Engineer: The target is the transcriptional repressor NrdR, with this sequence: MKCPFCGAEETKVTDSRDSSEAFEIRRRRECEKCQKRFTTYERIESHPLVVIKKDGRREGFSVEKLMSGIVKSCQKREVSVEKMEEAGREIESSLRNEDKSEIPSGVIGELVAKKLKRLDKVAYIRFASIYKDFEDVTDFEREIKLIKR

The starting minibinder is: DDNLEWEDLSPEKKAEYKKIQKKIYNDMRDKIFELLDKNPKFDEDKILKIIKDSIAKARKEYGEKLADQAIKKTGFYKIAYLFMLLIKYVANQ

Here is the predicted structure of the unmutated complex.
């Protein structure tokens, strides 16, 4: 790793320890040329996820946008913040575990709908009415058939 | 034009009808959620009245002919029926 002070190509690790979160490694480094010391953190790279919208547009996956949709769907409902955050984390984990870099927006929508059905029925209806667009009547009919089971 | 199927409509006409349909749907949806947020029970008569009122509002805003063509060509009644069924089955669980 290059020294951030003098640009020397080689620095050495003098100490390593796990972060308290267990997903980072903290390393103390020393430049072999200028002898200055600095700290680096190593963490697993999160691959960018790309959302493919119904019209073919592409945008980056946003946890904030996902959470905004969940929170808006739960408006005026008695769903705890902890439950909403847990749902968001589980959805993101599911998407990243499939080893795909591109995800249709409909797949995200089905995962959100599934979580909301378990959290609050009115929140689920609200989400479906907003995000399952009436232009897709066939998919809407399919959703009703699944609910009737 | 009045006899044309959706697929044969010009892009401009499709956009016009979709704009009107979306406005009716958004008005209906907002009023239905005012109802459900107060009492999450399926009340068919109140929901049907909301649907009729949202259509009437669009007829007043756009004129009866244009509003009714938009409703027919976009399949709004089927959409409203499916939304009502969704509420019925979910609220009755």
């Amino acid at each position: 790793m290059k020294c951030p002070f003098c640009g020397a190509e080689e620095t050495k690790v003098t100490d390593s320890r796990d972060s308290s979160e267990a997903f980072e490694i903290r390393r103390r480094r020393e430049c072999e040329k200028c002898q200055k010391r600095f700290t680096t953190y190593e963490r697993i790279e999160s691959h960018p996820l790309v959302v493919i919208k119904k019209d073919g547009r592409r945008e980056g996956f946003s946890v904030e946008k996902l959470m905004s949709g969940i929170v808006k769907s739960c408006q005026k409902r008695e769903v705890s913040v902890e439950k909403m955050e847990e749902a968001g984390r589980e959805i993101e984990s599911s998407l990243r575990n499939e080893d795909k870099s591109e995800i249709p927006s409909g797949v995200i929508g089905e995962l959100v709908a599934k979580k909301l059905k378990r959290l609050d029925k009115v929140a689920y209806i609200r989400f479906a009415s907003i995000y399952k667009d009436f232009e897709d009547v066939t998919d809407f009919e399919r959703e009703i058939k699944l609910i009737k089971r | 034009d009045d006899n044309l199927e959706w697929e044969d409509l010009s892009p401009e006409k499709k956009a016009e009808y979709k704009k009107i349909q979306k406005k009716i749907y958004n008005d209906m949806r907002d009023k239905i959620f005012e109802l459900l947020d107060k009492n999450p029970k399926f009340d068919e008569d109140k929901i049907l009245k909301i649907i009729k009122d949202s259509i009437a509002k669009a007829r007043k805003e756009y004129g009866e002919k244009l509003a009714d063509q938009a409703i027919k060509k976009t399949g709004f009644y089927k959409i409203a029926y499916l939304f009502m069924l969704l509420i019925k089955y979910v609220a009755n669980q």

Analyst: All structures and outcomes here are computed predictions, untested by experiment.

Engineer: What does Y89I do, in the binder's helix 4?

Analyst: Predicted binding is about the same, so the starting design stays as the parent, the best so far. Tyr89 rests against the target's Ile144 and Lys148, and isoleucine against Ile147 and Lys148, while the binder's Leu86 loses touch with target Phe140. The aromatic ring appears dispensable.

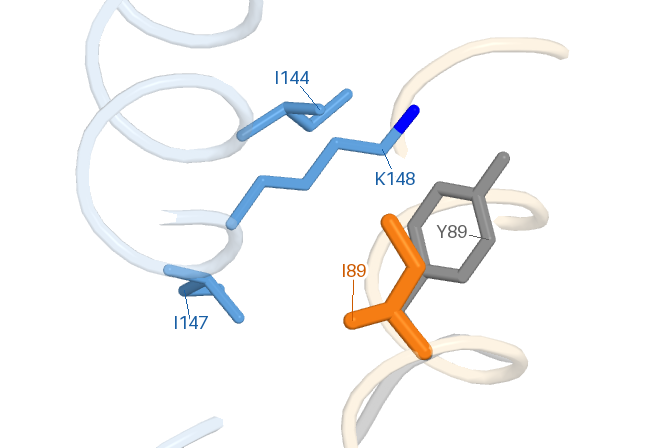
Y89I beside target Ile144, Ile147 and Lys148, with the old side chain gray, the new one orange and target residues blue. Only one of the repeated predictions is pictured each time, with dashes for its possible hydrogen bonds; the text goes by what most predictions agree on, which may be fewer bonds.

Engineer: How about L36F in helix 1 with I79E in helix 4?

Analyst: That is a large predicted loss. In the parent, Leu36 sits against target Val122, and Ile79 grazes target Phe134 and Phe140. The mutant cannot be placed reliably, so its contacts are unknown. A charge near those rings could be costly, as could extra bulk at 36, but the effects cannot be separated.

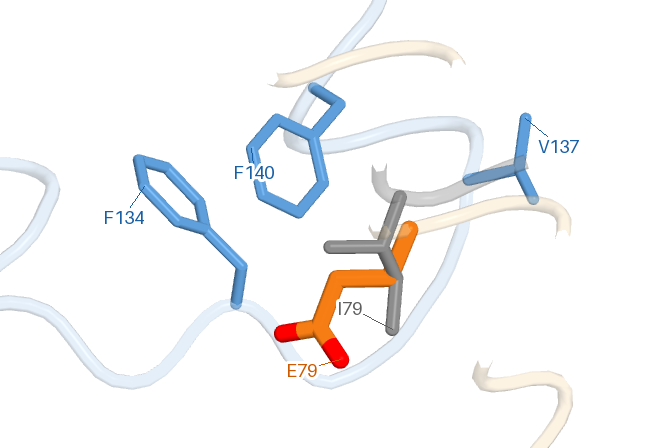
I79E with target Phe134, Val137 and Phe140.

Engineer: And I87W, in helix 4?

Analyst: It is predicted to weaken binding. Ile87 makes a hydrophobic contact with target Ile125, and with tryptophan no dependable bound arrangement emerges. The much larger ring may not fit the space.

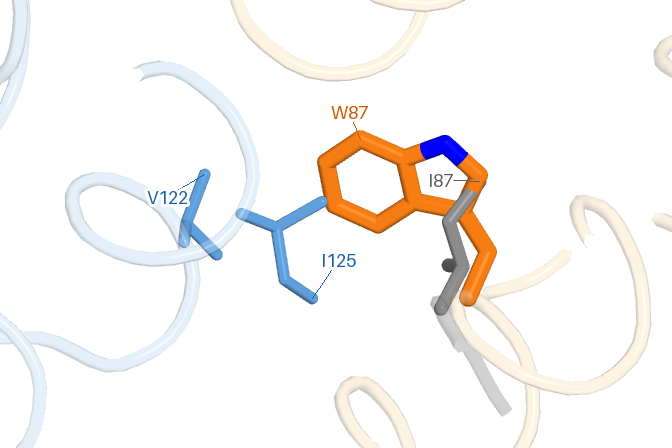
I87W near target Val122 and Ile125.

Engineer: What happens with L86V in helix 4 and Q93R at the binder's C-terminus?

Analyst: The calculation strongly disfavors the pair. The parent's Leu86 touches target Phe140, and Gln93 hydrogen-bonds through its backbone to target Lys121. The mutant's placement is uncertain. Valine has less reach and suits helices less well, and arginine adds positive charge near a lysine, so either could contribute.

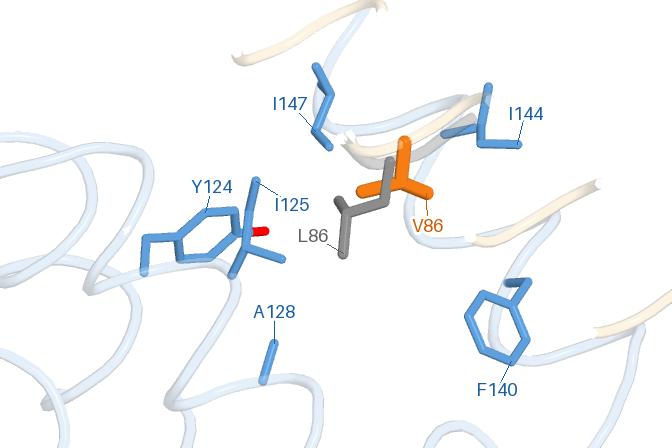
L86V among target Tyr124, Ile125, Ala128, Phe140, Ile144 and Ile147.

Engineer: How does V90E fare, late in helix 4?

Analyst: This mutant is predicted to bind worse. Val90 nestles among the target's Lys121, Tyr124, Ile125 and Ile147. There is no trustworthy model of the glutamate's contacts, but burying a carboxylate in that largely nonpolar patch probably costs more than the lysine can repay.

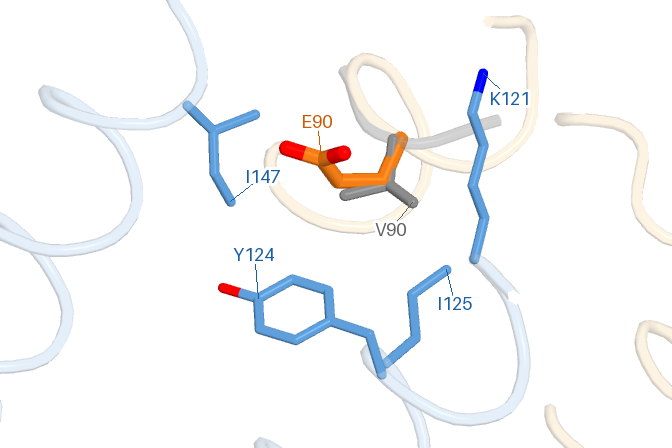
V90E laid onto the parent's pose, with target Lys121, Tyr124, Ile125 and Ile147.

Engineer: What about F33N, in helix 1?

Analyst: It brings a predicted gain and becomes the parent. Phe33 lies across the target's Val122, Ile125, Arg126 and Ser129, whereas asparagine keeps the Arg126 contact and hydrogen-bonds to Ser129. The binder's Leu36 also reaches target Ile125, although Val90 loses target Ile147. A compact polar group seems to suit this spot beside serine and arginine better than a broad nonpolar ring.

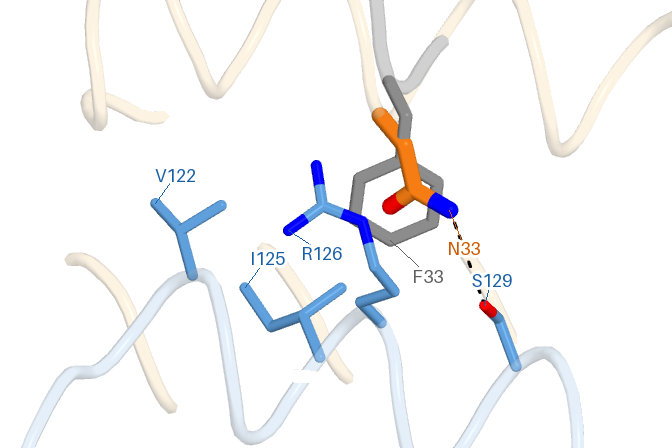
F33N with target Val122, Ile125, Arg126 and Ser129.

Engineer: And N33H at the same position?

Analyst: The score hardly separates them, so Asn33 stays. Histidine preserves the contact with target Arg126 and the hydrogen bond to Ser129, and also touches Ile130. Elsewhere, the binder's Leu86 gains target Ile147, while Asp37 loses a backbone hydrogen bond to target Arg77. The tie fits the idea that the shared bond to Ser129 is what matters at 33.

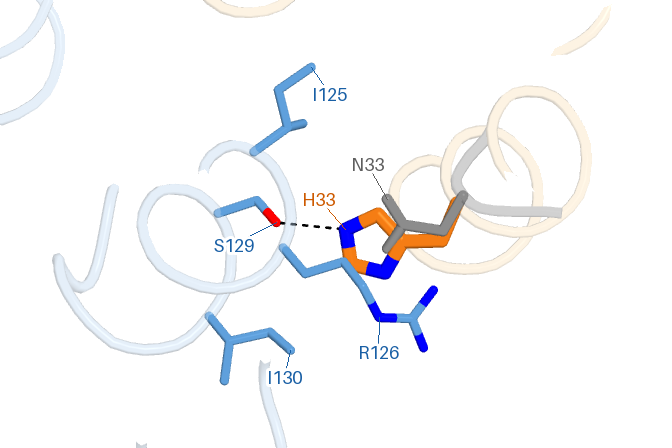
N33H with target Ile125, Arg126, Ser129 and Ile130.

Engineer: What if Q21A, in helix 1, is combined with Y89I?

Analyst: The mutant is superior by the score, and both changes carry forward. Gln21 has no consistent partner, but alanine settles against target Phe134. Ile89 again trades target Ile144 for Ile147 while keeping Lys148, and the binder's Gln93 adds a hydrogen bond to the backbone of Ile147. Since Y89I alone is neutral, the new nonpolar contact at 21 is the likelier cause, though that comparison uses an earlier parent.

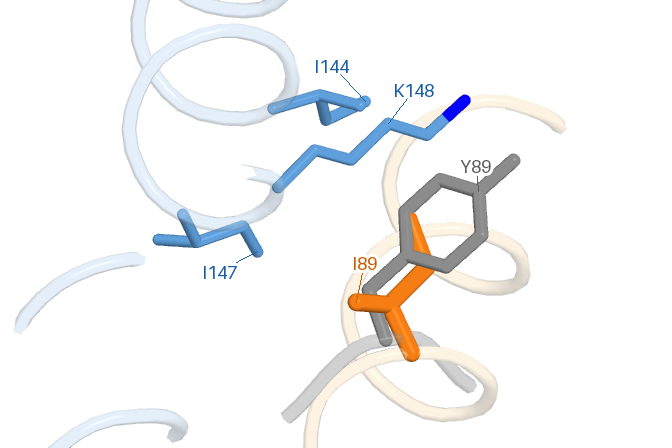
Y89I with target Ile144, Ile147 and Lys148.

Engineer: How do D37Y in helix 1 and I89N do together?

Analyst: They are predicted to weaken binding greatly. Asp37 forms salt bridges with the target's Arg77 and Arg126, makes a backbone hydrogen bond to Arg77 and touches Lys76. Tyrosine merely leans on the arginines. Asn89 only brushes target Ile144, Ile147 and Lys148, and the binder's Phe83 loses target Ile125. Charge pairing and nonpolar packing suffer together, so neither change can be singled out.

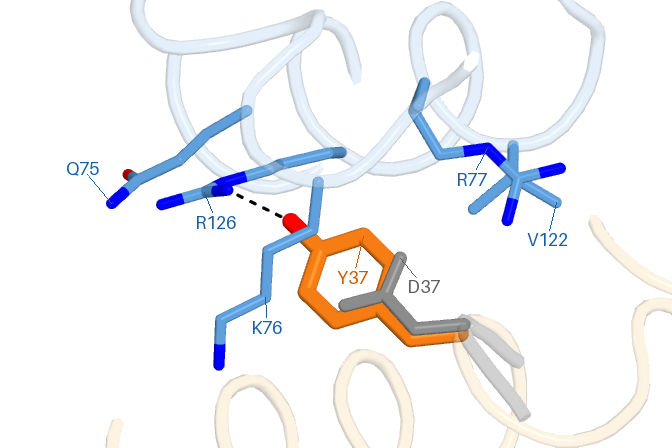
D37Y with target Gln75, Lys76, Arg77, Val122 and Arg126.

Engineer: What does V90Y do?

Analyst: It gives a large predicted loss. Tyrosine keeps the target's Tyr124 and Ile125, reaches Ile147 and hydrogen-bonds to Lys117, and the binder's Ala91 gains a backbone hydrogen bond to target Lys121. However, valine's packing against Lys121 is gone, the binder's Phe83 and Ile87 both leave Ile125, and Asp37 loses its salt bridge to target Arg77. The bulky ring may win its own contacts by displacing others.

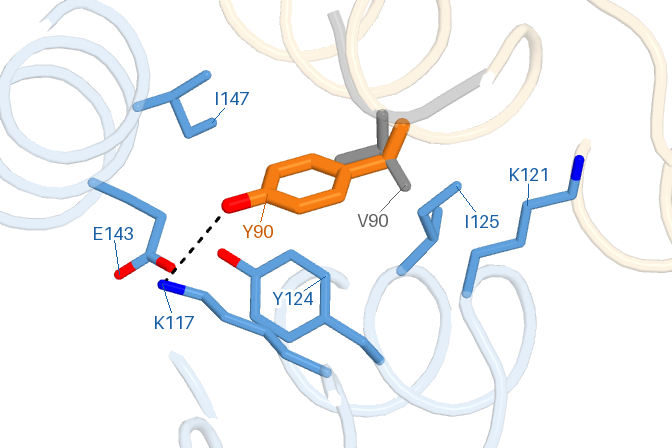
V90Y among target Lys117, Lys121, Tyr124, Ile125, Glu143 and Ile147.

Engineer: And A91L, next along helix 4?

Analyst: The calculation favors it, making this the new parent. Alanine scarcely reaches target Lys121, whereas leucine packs against Ile125, with no contacts lost elsewhere. The longer side chain plausibly extends the hydrophobic cover that the binder's Leu36, Phe83, Ile87 and Val90 already give that residue.

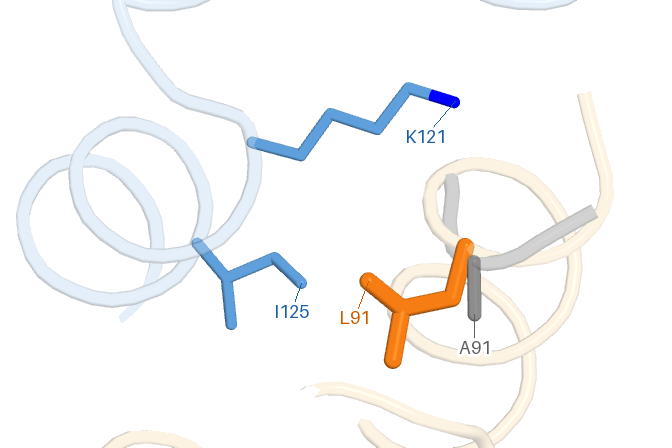
A91L beside target Lys121 and Ile125.

Engineer: What about N33Y together with F83D, in helix 4?

Analyst: That mutant is far inferior by the score. Tyr33 still touches target Arg126 but lacks the hydrogen bond to Ser129. Phe83 spans target Ile125, Ser129 and Phe140, while aspartate retains only Phe140. The binder also loses Tyr25's hydrogen bond to target Ser129, Leu36's contact with Ile125 and Asp37's backbone bond to Arg77. A salt bridge from Lys18 to target Glu135 and a contact from Leu91 to target Lys121 do not compensate. Charge in a nonpolar site is a plausible cause, but Tyr33 may share the blame.

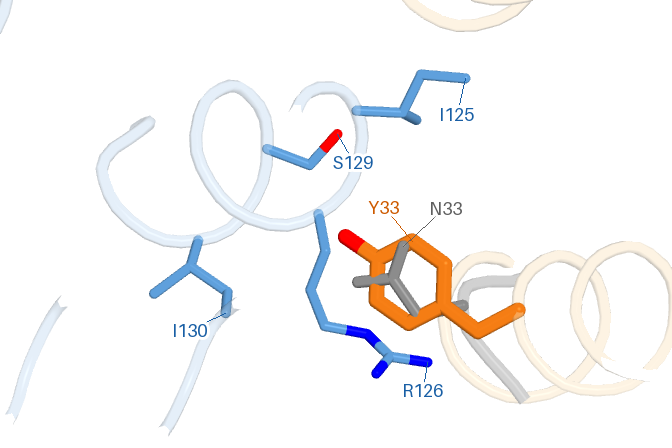
N33Y with target Ile125, Arg126, Ser129 and Ile130.

Engineer: How does Y25T in helix 1 fare with L91W?

Analyst: The pair is predicted to bind worse. Threonine keeps Tyr25's contact with target Phe134 but loses its hydrogen bond to the Ser129 backbone, presumably for lack of reach. Trp91 adds target Lys121 and Val122 to leucine's Ile125, and the binder's Arg29 and Phe83 gain Phe134, yet Gln93 loses its backbone bond to Lys121. The missing hydrogen bonds may outweigh the added packing, though each change's share is unknown.

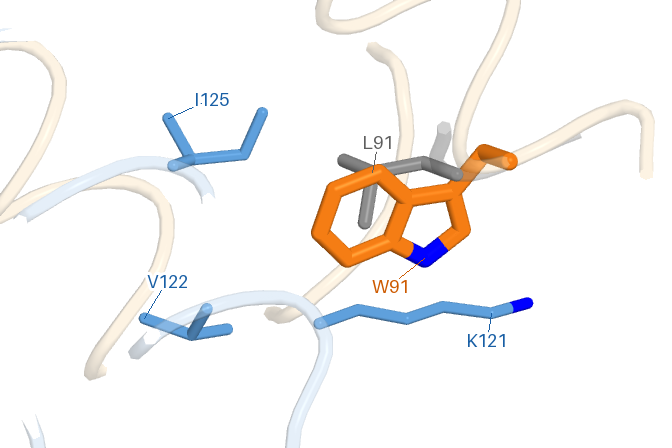
L91W with target Lys121, Val122 and Ile125.

Engineer: And V90F?

Analyst: It is disfavored by the calculation. Phenylalanine keeps valine's target partners, Lys121, Tyr124 and Ile125, and adds Lys117 and Ile147, while the binder's Leu91 gains Lys121. These contacts do not explain the loss, although the tyrosine result also suggests that a ring is too large here.

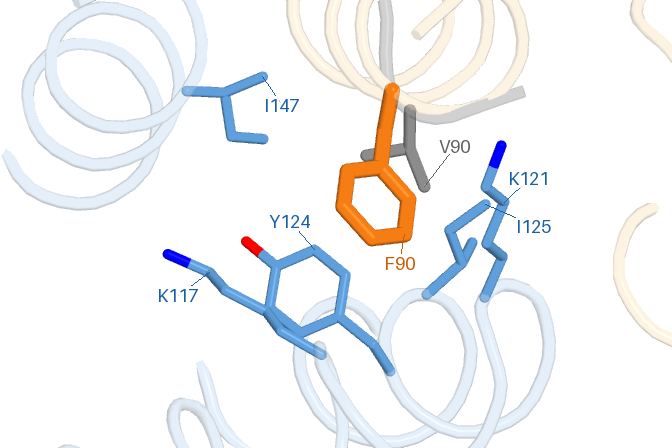
V90F among target Lys117, Lys121, Tyr124, Ile125 and Ile147.

Engineer: What does K22I do, in helix 1?

Analyst: Predicted binding is essentially unchanged, and the parent keeps Lys22. Lysine skims the target's Asp133 and Phe134. Isoleucine sits more firmly against Phe134, and the binder's Lys18 gains a salt bridge with target Glu135. Perhaps these additions are too exposed to count for much.

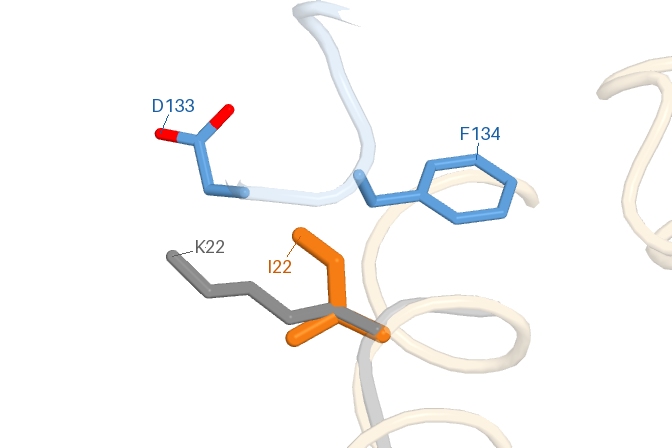
K22I beside target Asp133 and Phe134.

Engineer: What about I87T with V90F?

Analyst: This mutant is predicted to bind far worse. Phe90 makes the same contacts as it does alone, while Thr87 keeps only a faint touch of target Ile125, where isoleucine packs. V90F alone is a smaller loss against the same parent, so the shorter, more polar threonine probably adds a penalty.

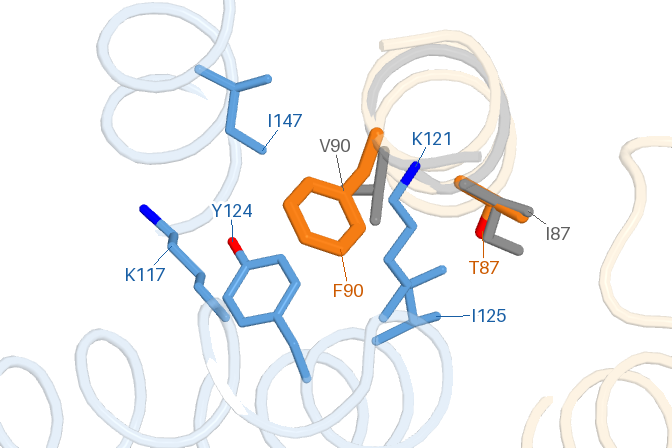
V90F and I87T with target Lys117, Lys121, Tyr124, Ile125 and Ile147.

Engineer: Which design ranks highest overall?

Analyst: The one carrying Q21A, F33N, Y89I and A91L. It is far superior to the start by the score, and its interface is modelled with confidence. Its sequence is: DDNLEWEDLSPEKKAEYKKIAKKIYNDMRDKINELLDKNPKFDEDKILKIIKDSIAKARKEYGEKLADQAIKKTGFYKIAYLFMLLIKIVLNQ

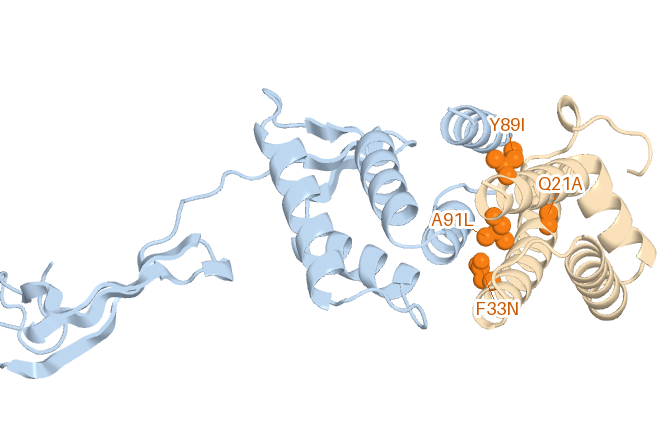
The whole final complex, with the target pale blue, the binder pale orange and side chains that differ from the start as orange spheres.

Engineer: What does this target want from a binder?

Analyst: The predictions favor a hydrophobic face on helix 4, covering the target's Ile125, Phe140, Ile144 and Ile147. The clearest preferences are aliphatic: isoleucine at 87, compact valine at 90 and leucine at 91. Ile79, Phe83 and Leu86 belong to the same face, though the evidence for them comes from paired changes, and 89 accepts isoleucine or tyrosine.

On helix 1, they favor asparagine or histidine at 33 to hydrogen-bond with target Ser129. Paired changes also point to alanine at 21 against target Phe134, tyrosine at 25 to reach the Ser129 backbone, and aspartate at 37 to pair with target Arg77 and Arg126.

They disfavor large rings at 87 and 90, and acidic or small polar side chains on the hydrophobic face. Extra contacts alone do not ensure a predicted gain, particularly when existing hydrogen bonds, salt bridges or packing around target Ile125 are given up for them.